The binder covers a mostly helical surface of large ribosomal subunit protein uL29 from Sorangium cellulosum, where a ridge of phenylalanines runs between charged and polar side chains.

Target sequence: MKAKDLRERTTEHLRELEKSLAAGLFEARFKNFTNRLNDTATIRKAKRDLARVKTILTQRARAEEKA

Starting design, a 94-residue minibinder: GLERFLEGLPPEDRKDIRRQLEFVKEKGIPVSEAIRILIKVAKEEGSARAKMLLRSFIAALLYLADKGEIPISEEDREEVIEVLRENGEYLLSQ

Predicted starting complex, target first:
Amino acid sequence: MKAKDLRERTTEHLRELEKSLAAGLFEARFKNFTNRLNDTATIRKAKRDLARVKTILTQRARAEEKA
Amino acid sequence: GLERFLEGLPPEDRKDIRRQLEFVKEKGIPVSEAIRILIKVAKEEGSARAKMLLRSFIAALLYLADKGEIPISEEDREEVIEVLRENGEYLLSQ
């Protein structure tokens, strides 16, 4: 997902997305584990998406503290 | 401790399960949701290896939840019981 699209979403929506991405990442890792596959591209993409969501949430939390 | 639930696994598998357990804890994935995902993937794979890993993983999750190392709400506990009941025949086979 693109960062600019994520920034347009509500904080509540981003928190839901964070949970969904974390669950999806957990699933992808277990699939690779059980299948003895090294689909690192899928895992890397999921990690990047999760990191982007976390970054935006942190930035919003810091902005709220300054207000 | 936790090692008892992992001792039947190769060292590499033990390391990976520990990393995944920390991920569940760090990200706050409900224990019931984690168990549902594990079962879903193991059923899709259909191998003895997947089922072995599934059983070790579930046992470790329940142990950590019981010790309070992974948070579990009363609602989540009830959901875990339902998940295990729904899938009991699969989990106990072999």
């Amino acid at each position: 997902m693109k960062a600019k699209d994520l920034r347009e979403r509500t904080t509540e929506h981003l928190r839901e997305l964070e949970k969904s991405l974390a669950a999806g990442l957990f699933e992808a890792r277990f699939k690779n584990f059980t299948n003895r596959l090294n689909d690192t591209a899928t895992i890397r993409k999921a990690k990047r998406d999760l990191a982007r969501v976390k970054t935006i949430l942190t930035q919003r939390a810091r902005a709220e503290e300054k207000a | 401790g936790l090692e008892r639930f992992l001792e039947g696994l190769p060292p590499e598998d033990r390391k990976d399960i520990r990393r995944q357990l920390e991920f569940v804890k760090e990200k706050g994935i409900p224990v019931s949701e984690a168990i549902r995902i594990l079962i879903k993937v193991a059923k899709e794979e259909g191998s003895a290896r997947a089922k072995m890993l599934l059983r070790s993983f579930i046992a470790a999750l329940l142990y950590l939840a019981d010790k309070g190392e992974i948070p579990i709400s009363e609602e989540d506990r009830e959901e875990v019981i339902e998940v295990l009941r729904e899938n009991g025949e699969y989990l106990l086979s072999q």

All structures and binding effects here are computed rather than measured, and may be mistaken.

Target Phe26, Phe30 and Phe33 form the ridge, bordered by Glu27, Arg29, Lys31, Thr34 and Arg36. Three binder helices meet this surface. Each candidate makes one or more swaps in the running best, which at first is the starting design.

What is the expected outcome of Asp16Leu/Arg49Val/Leu53Tyr relative to the running best?

Result: Likely much impaired, with no reliable bound structure. Originally, binder Asp16 touches target Phe33, binder Arg49 hydrogen-bonds to that residue's backbone, and binder Leu53 lies against target Phe30, Phe33 and Thr34. Valine has no side-chain hydrogen-bond donor and tyrosine may crowd the ridge, but no single swap can be blamed.

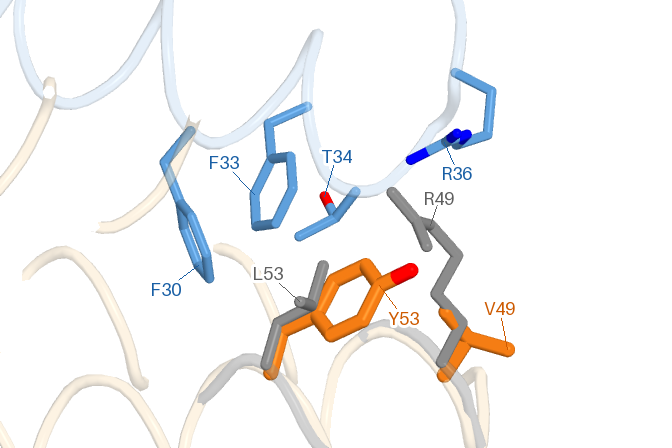
Leu53Tyr and Arg49Val, with old side chains in gray and new ones in orange, near target Phe30, Phe33, Thr34 and Arg36 in blue. Dashes in these pictures mark polar contacts in a single prediction; the discussion ignores those that don't recur across predictions.

How does Ala50Ser rate as a modification to binding?

Result: Neutral, most likely. In the binder's third helix, serine rests against target Thr34 just as alanine does, suggesting that the added hydroxyl fits but offers little. The running best keeps alanine.

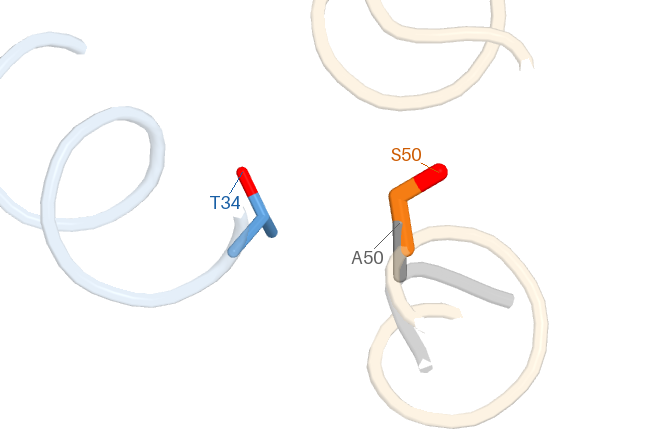
Ala50Ser beside target Thr34.

Does Gln20Phe/Ile37Arg/Phe57Ile raise, lower or preserve binding?

Result: It is predicted to lower it sharply, and no dependable complex emerges. All three original residues touch target Phe26, each from a different helix. Placing a charge beside that ring while reshaping two other neighbours plausibly disrupts its pocket, though the effects cannot be separated.

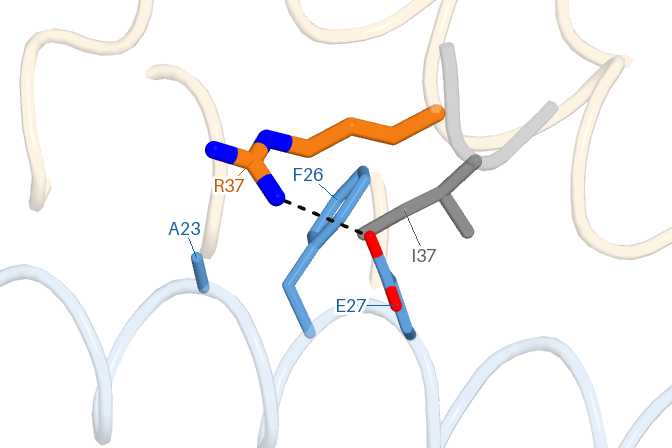
Ile37Arg near target Ala23, Phe26 and Glu27.

Is Ala42Arg likely to strengthen binding?

Result: No, it probably weakens it. Binder Ala42, in the second helix, only grazes target Phe30, and arginine finds no lasting partner on the target. Elsewhere, binder Gln20 gains hydrogen bonds to target Arg29, while binder Phe23 leaves target Ala22. These contacts do not clearly explain the decline.

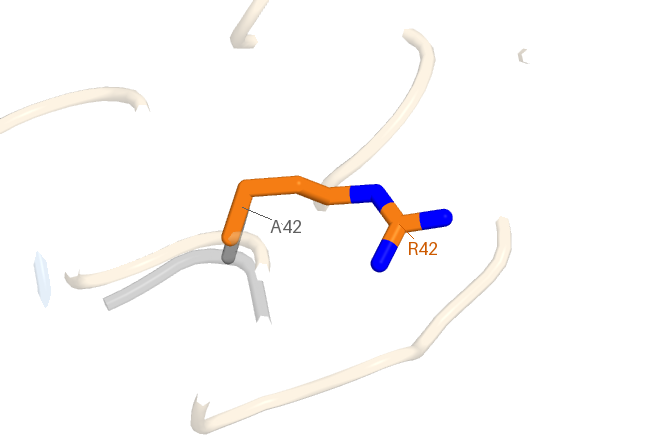
Ala42Arg, with no target residue close enough to be drawn.

How is Val41Asn expected to compare with the running best?

Result: Likely far weaker, and the binder can no longer be placed with confidence. Its Val41, in the second helix, sits against target Phe30 and Lys31. Asparagine is similar in size but polar, so the loss may reflect the cost of burying an amide against an aromatic ring.

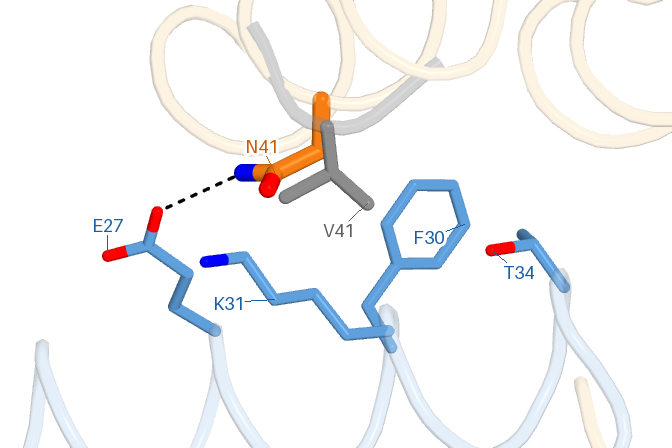
Val41Asn near target Glu27, Phe30, Lys31 and Thr34.

Is Leu38Ile beneficial, harmful or neutral for binding?

Result: Most likely neutral. Both isomers reach target Phe26 and Phe30 from the second helix. Nearby gains and losses may cancel: binder Gln20 picks up target Phe30, for example, as binder Leu53 lets go of it. The starting design remains the running best.

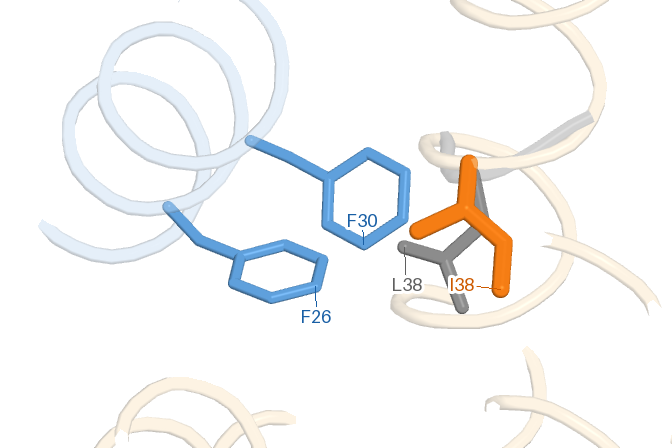
Leu38Ile beside target Phe26 and Phe30.

Consider Asp13Phe/Gln20Leu/Val24Leu. Does it raise, lower or preserve binding?

Result: It lowers predicted binding greatly. Binder position 13 loses its contact with target Phe33. Both new leucines still meet target Phe26, and binder Leu20 keeps target Arg29 while adding Phe30. The contacts hardly account for so large a drop, but this more hydrophobic first helix evidently fits no better.

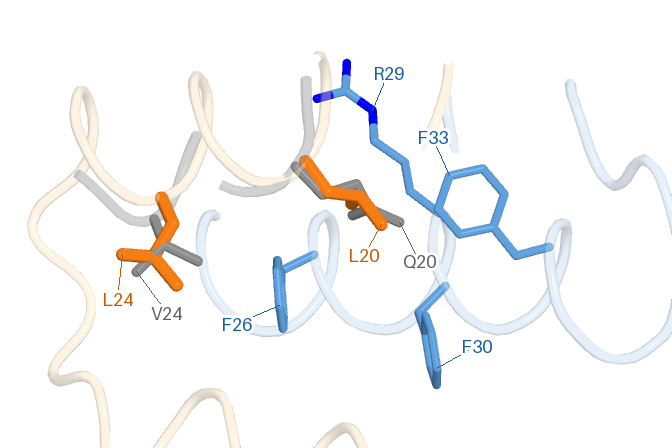
Gln20Leu and Val24Leu near target Phe26, Arg29, Phe30 and Phe33.

Is Phe23Trp likely to make binding stronger?

Result: No, it is probably neutral. Binder Phe23, in the first helix, covers target Ala22, Leu25 and Phe26. Tryptophan retains these, reaches target Leu50 and hydrogen-bonds to the backbone of target Ala22. The extra contacts bring no clear predicted benefit, and the swap is set aside.

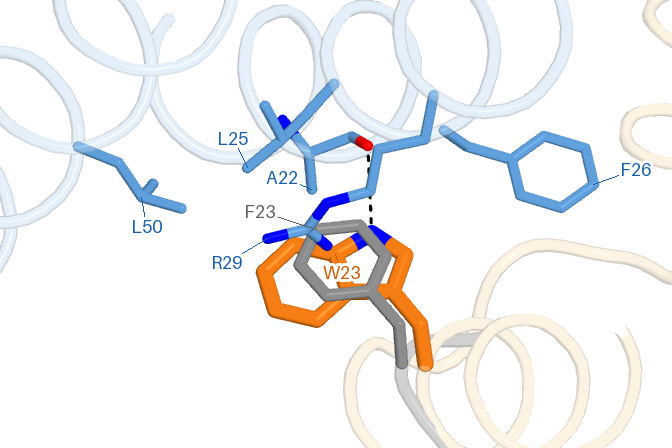
Phe23Trp near target Ala22, Leu25, Phe26, Arg29 and Leu50.

What binding outcome is expected for Asp16Glu?

Result: Likely improved, and this candidate becomes the running best. Both acids lie against target Phe33 from the first helix, so no new partner explains the gain. Glutamate's extra methylene may offer the ring more nonpolar surface while holding the charge farther away.

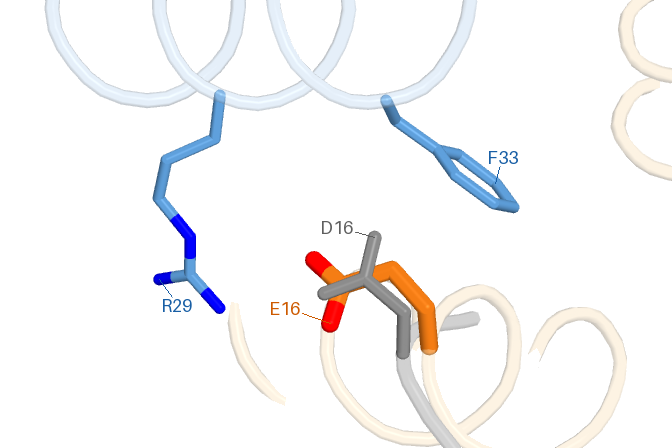
Asp16Glu near target Arg29 and Phe33.

How does Glu16Gln/Ile17Val/Phe23Lys rate as a change to binding?

Result: Harmful, most likely. Binder positions 16 and 17 still touch target Phe33. Lysine at binder position 23, however, gives up the packing against target Ala22, Leu25 and Phe26 and brings a positive charge near target Arg29. That is a plausible cause, although the other swaps may contribute.

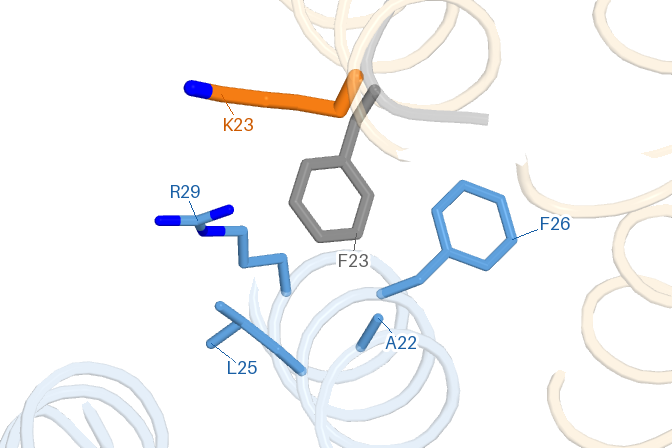
Phe23Lys near target Ala22, Leu25, Phe26 and Arg29.

Does Asp13Asn raise, lower or preserve binding to the target?

Result: It is expected to preserve it. Acid and amide both touch target Phe33 from the first helix, suggesting that this contact does not depend on a negative charge. The running best keeps aspartate.

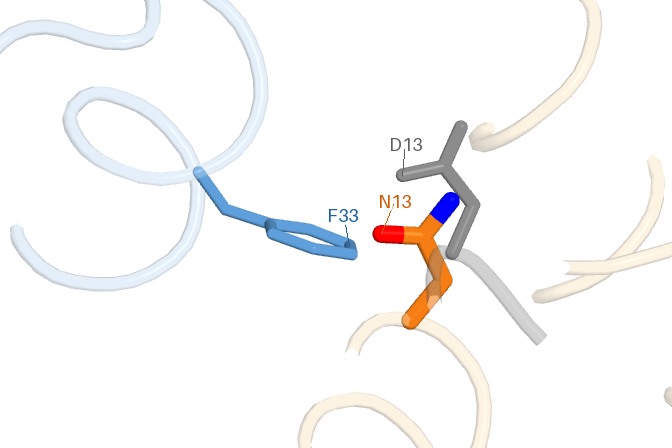
Asp13Asn beside target Phe33.

Is Leu38Ala likely to strengthen binding?

Result: Yes, likely, and it joins Asp16Glu in the running best. Alanine keeps leucine's contact with target Phe30 but no longer reaches Phe26, while binder Gln20 gains a contact with target Phe30. Since equally bulky isoleucine makes little difference here, a smaller side chain may let the ridge settle more comfortably between the binder's helices.

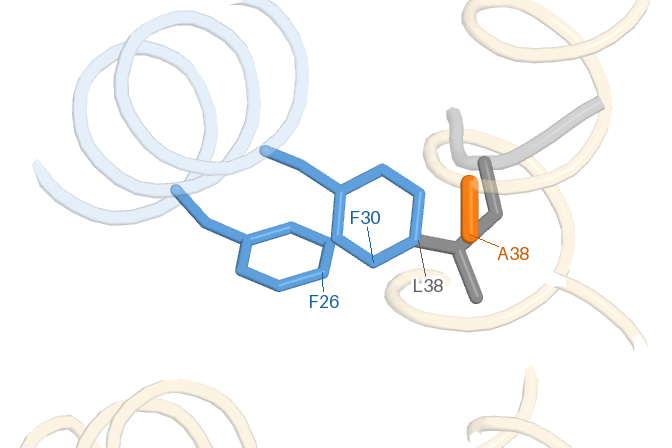
Leu38Ala near target Phe26 and Phe30.

What is the expected outcome of Leu2Ile/Gln20His/Lys27Gln relative to the running best?

Result: Likely improved, and all three swaps are carried forward. Binder Gln20 touches target Arg29 and Phe30; histidine keeps both, hydrogen-bonds to their backbones and also meets target Phe26 and Phe33. At binder position 27, glutamine loses a contact with target Leu50 but replaces a like-charge encounter with target Lys54 by a hydrogen bond. Binder position 2, in a loop, has no persistent target contact either way. Closer ring packing and reduced repulsion could both help, but neither is tested alone.

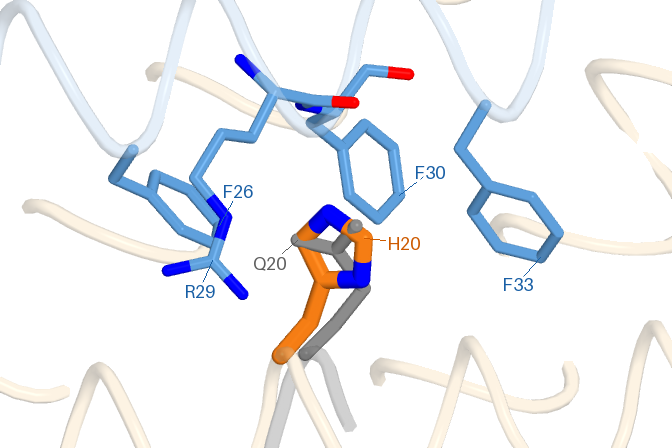
Gln20His among target Phe26, Arg29, Phe30 and Phe33.

How does Lys40Met rate as a modification?

Result: Most likely neutral for binding. In the second helix, methionine trades lysine's salt bridge with target Glu27 for packing against the same residue. The salt bridge appears replaceable, perhaps because water competes for charges at the interface's edge. Lysine stays.

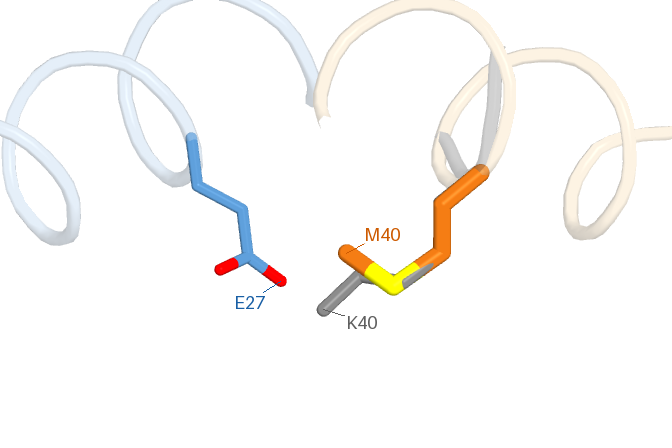
Lys40Met beside target Glu27.

Consider Asp13Tyr/Val41Tyr/Ala50Ser. Does binding rise, fall or hold?

Result: It is predicted to fall. Binder Tyr13 keeps target Phe33 and hydrogen-bonds to Arg36. Binder Tyr41 hydrogen-bonds to target Glu27 but loses Phe30, while binder position 50 still only brushes target Thr34. Binder His20 also loses its hydrogen bonds to the target backbone. Losses at the centre may outweigh gains at the rim, though the responsible swap is uncertain.

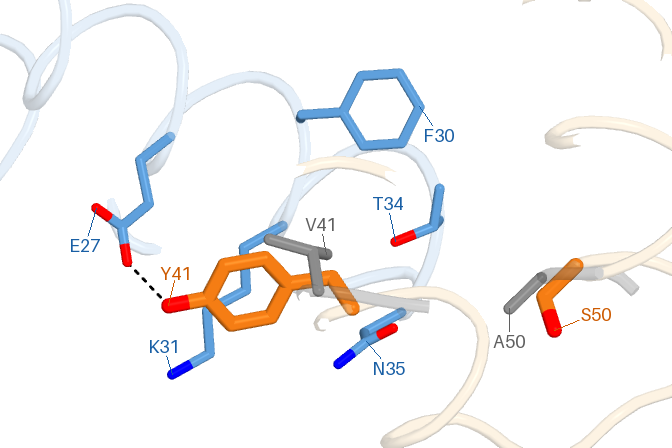
Val41Tyr and Ala50Ser near target Glu27, Phe30, Lys31, Thr34 and Asn35.

Is Phe5Tyr likely to tighten binding?

Result: No, it is probably neutral. Neither ring at this binder loop position keeps in contact with the target, so the added hydroxyl presumably has nothing there to engage. The swap is not kept.

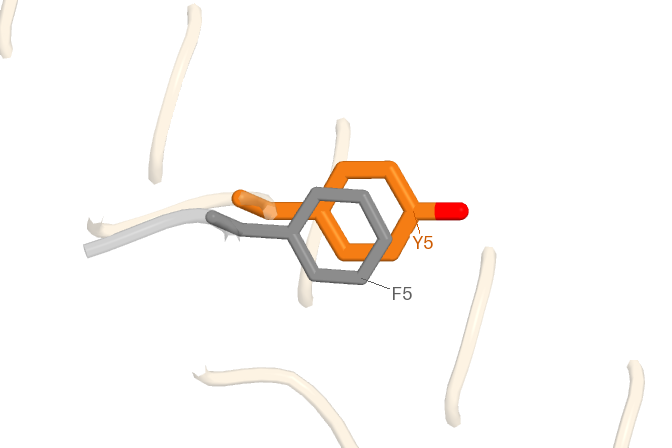
Phe5Tyr, with no target residue near enough to be drawn.

How is Glu16Lys expected to compare with the running best?

Result: Likely comparable, so glutamate stays. Lysine lies against target Phe33 just as glutamate does. Tolerance of the reversed charge, together with the poorer showing of aspartate, suggests that length matters more than charge here.

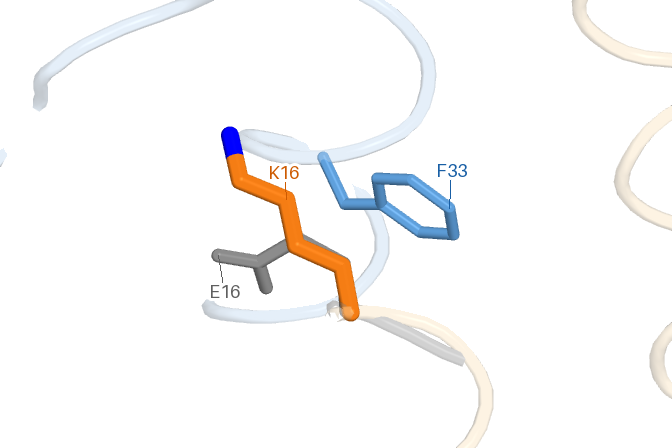
Glu16Lys beside target Phe33.

The best design overall carries Leu2Ile/Asp16Glu/Gln20His/Lys27Gln/Leu38Ala. It is predicted to bind far better than the starting design, with a confidently modelled interface.

Final sequence: GIERFLEGLPPEDRKEIRRHLEFVKEQGIPVSEAIRIAIKVAKEEGSARAKMLLRSFIAALLYLADKGEIPISEEDREEVIEVLRENGEYLLSQ

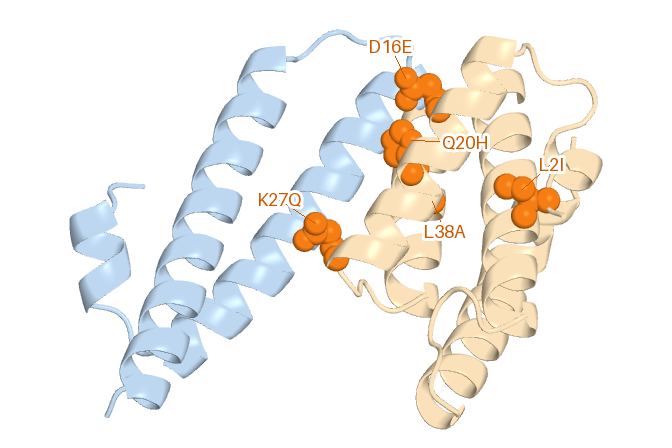
The whole final complex, with the target in pale blue, the binder in pale orange and side chains that differ from the start as orange spheres.

The predictions favor a binder that encloses the phenylalanine ridge without crowding it. Binder Phe23, Val24, Ile29, Ala34, Ile37 and Phe57 give target Phe26 a nonpolar surround, and binder Ala38, Val41 and Phe57 do the same for target Phe30. Binder Ile17 and Leu53 cover target Phe33. Size matters in both directions: binder position 38 does best with small alanine, while position 16 prefers a longer side chain of either charge.

Well-placed polar groups also appear favored, although their evidence comes from one combined candidate: binder His20 contacts all three target rings while bonding to the target backbone, and neutral binder Gln27 pairs with target Lys54. The tested single swaps at binder positions 5, 13, 23, 40 and 50 change little. The predictions argue against asparagine at binder position 41 and arginine at 42 and, less directly, against tyrosine at 41, positive charges at 23 or 37, and adding several bulky hydrophobic residues along the ridge at once.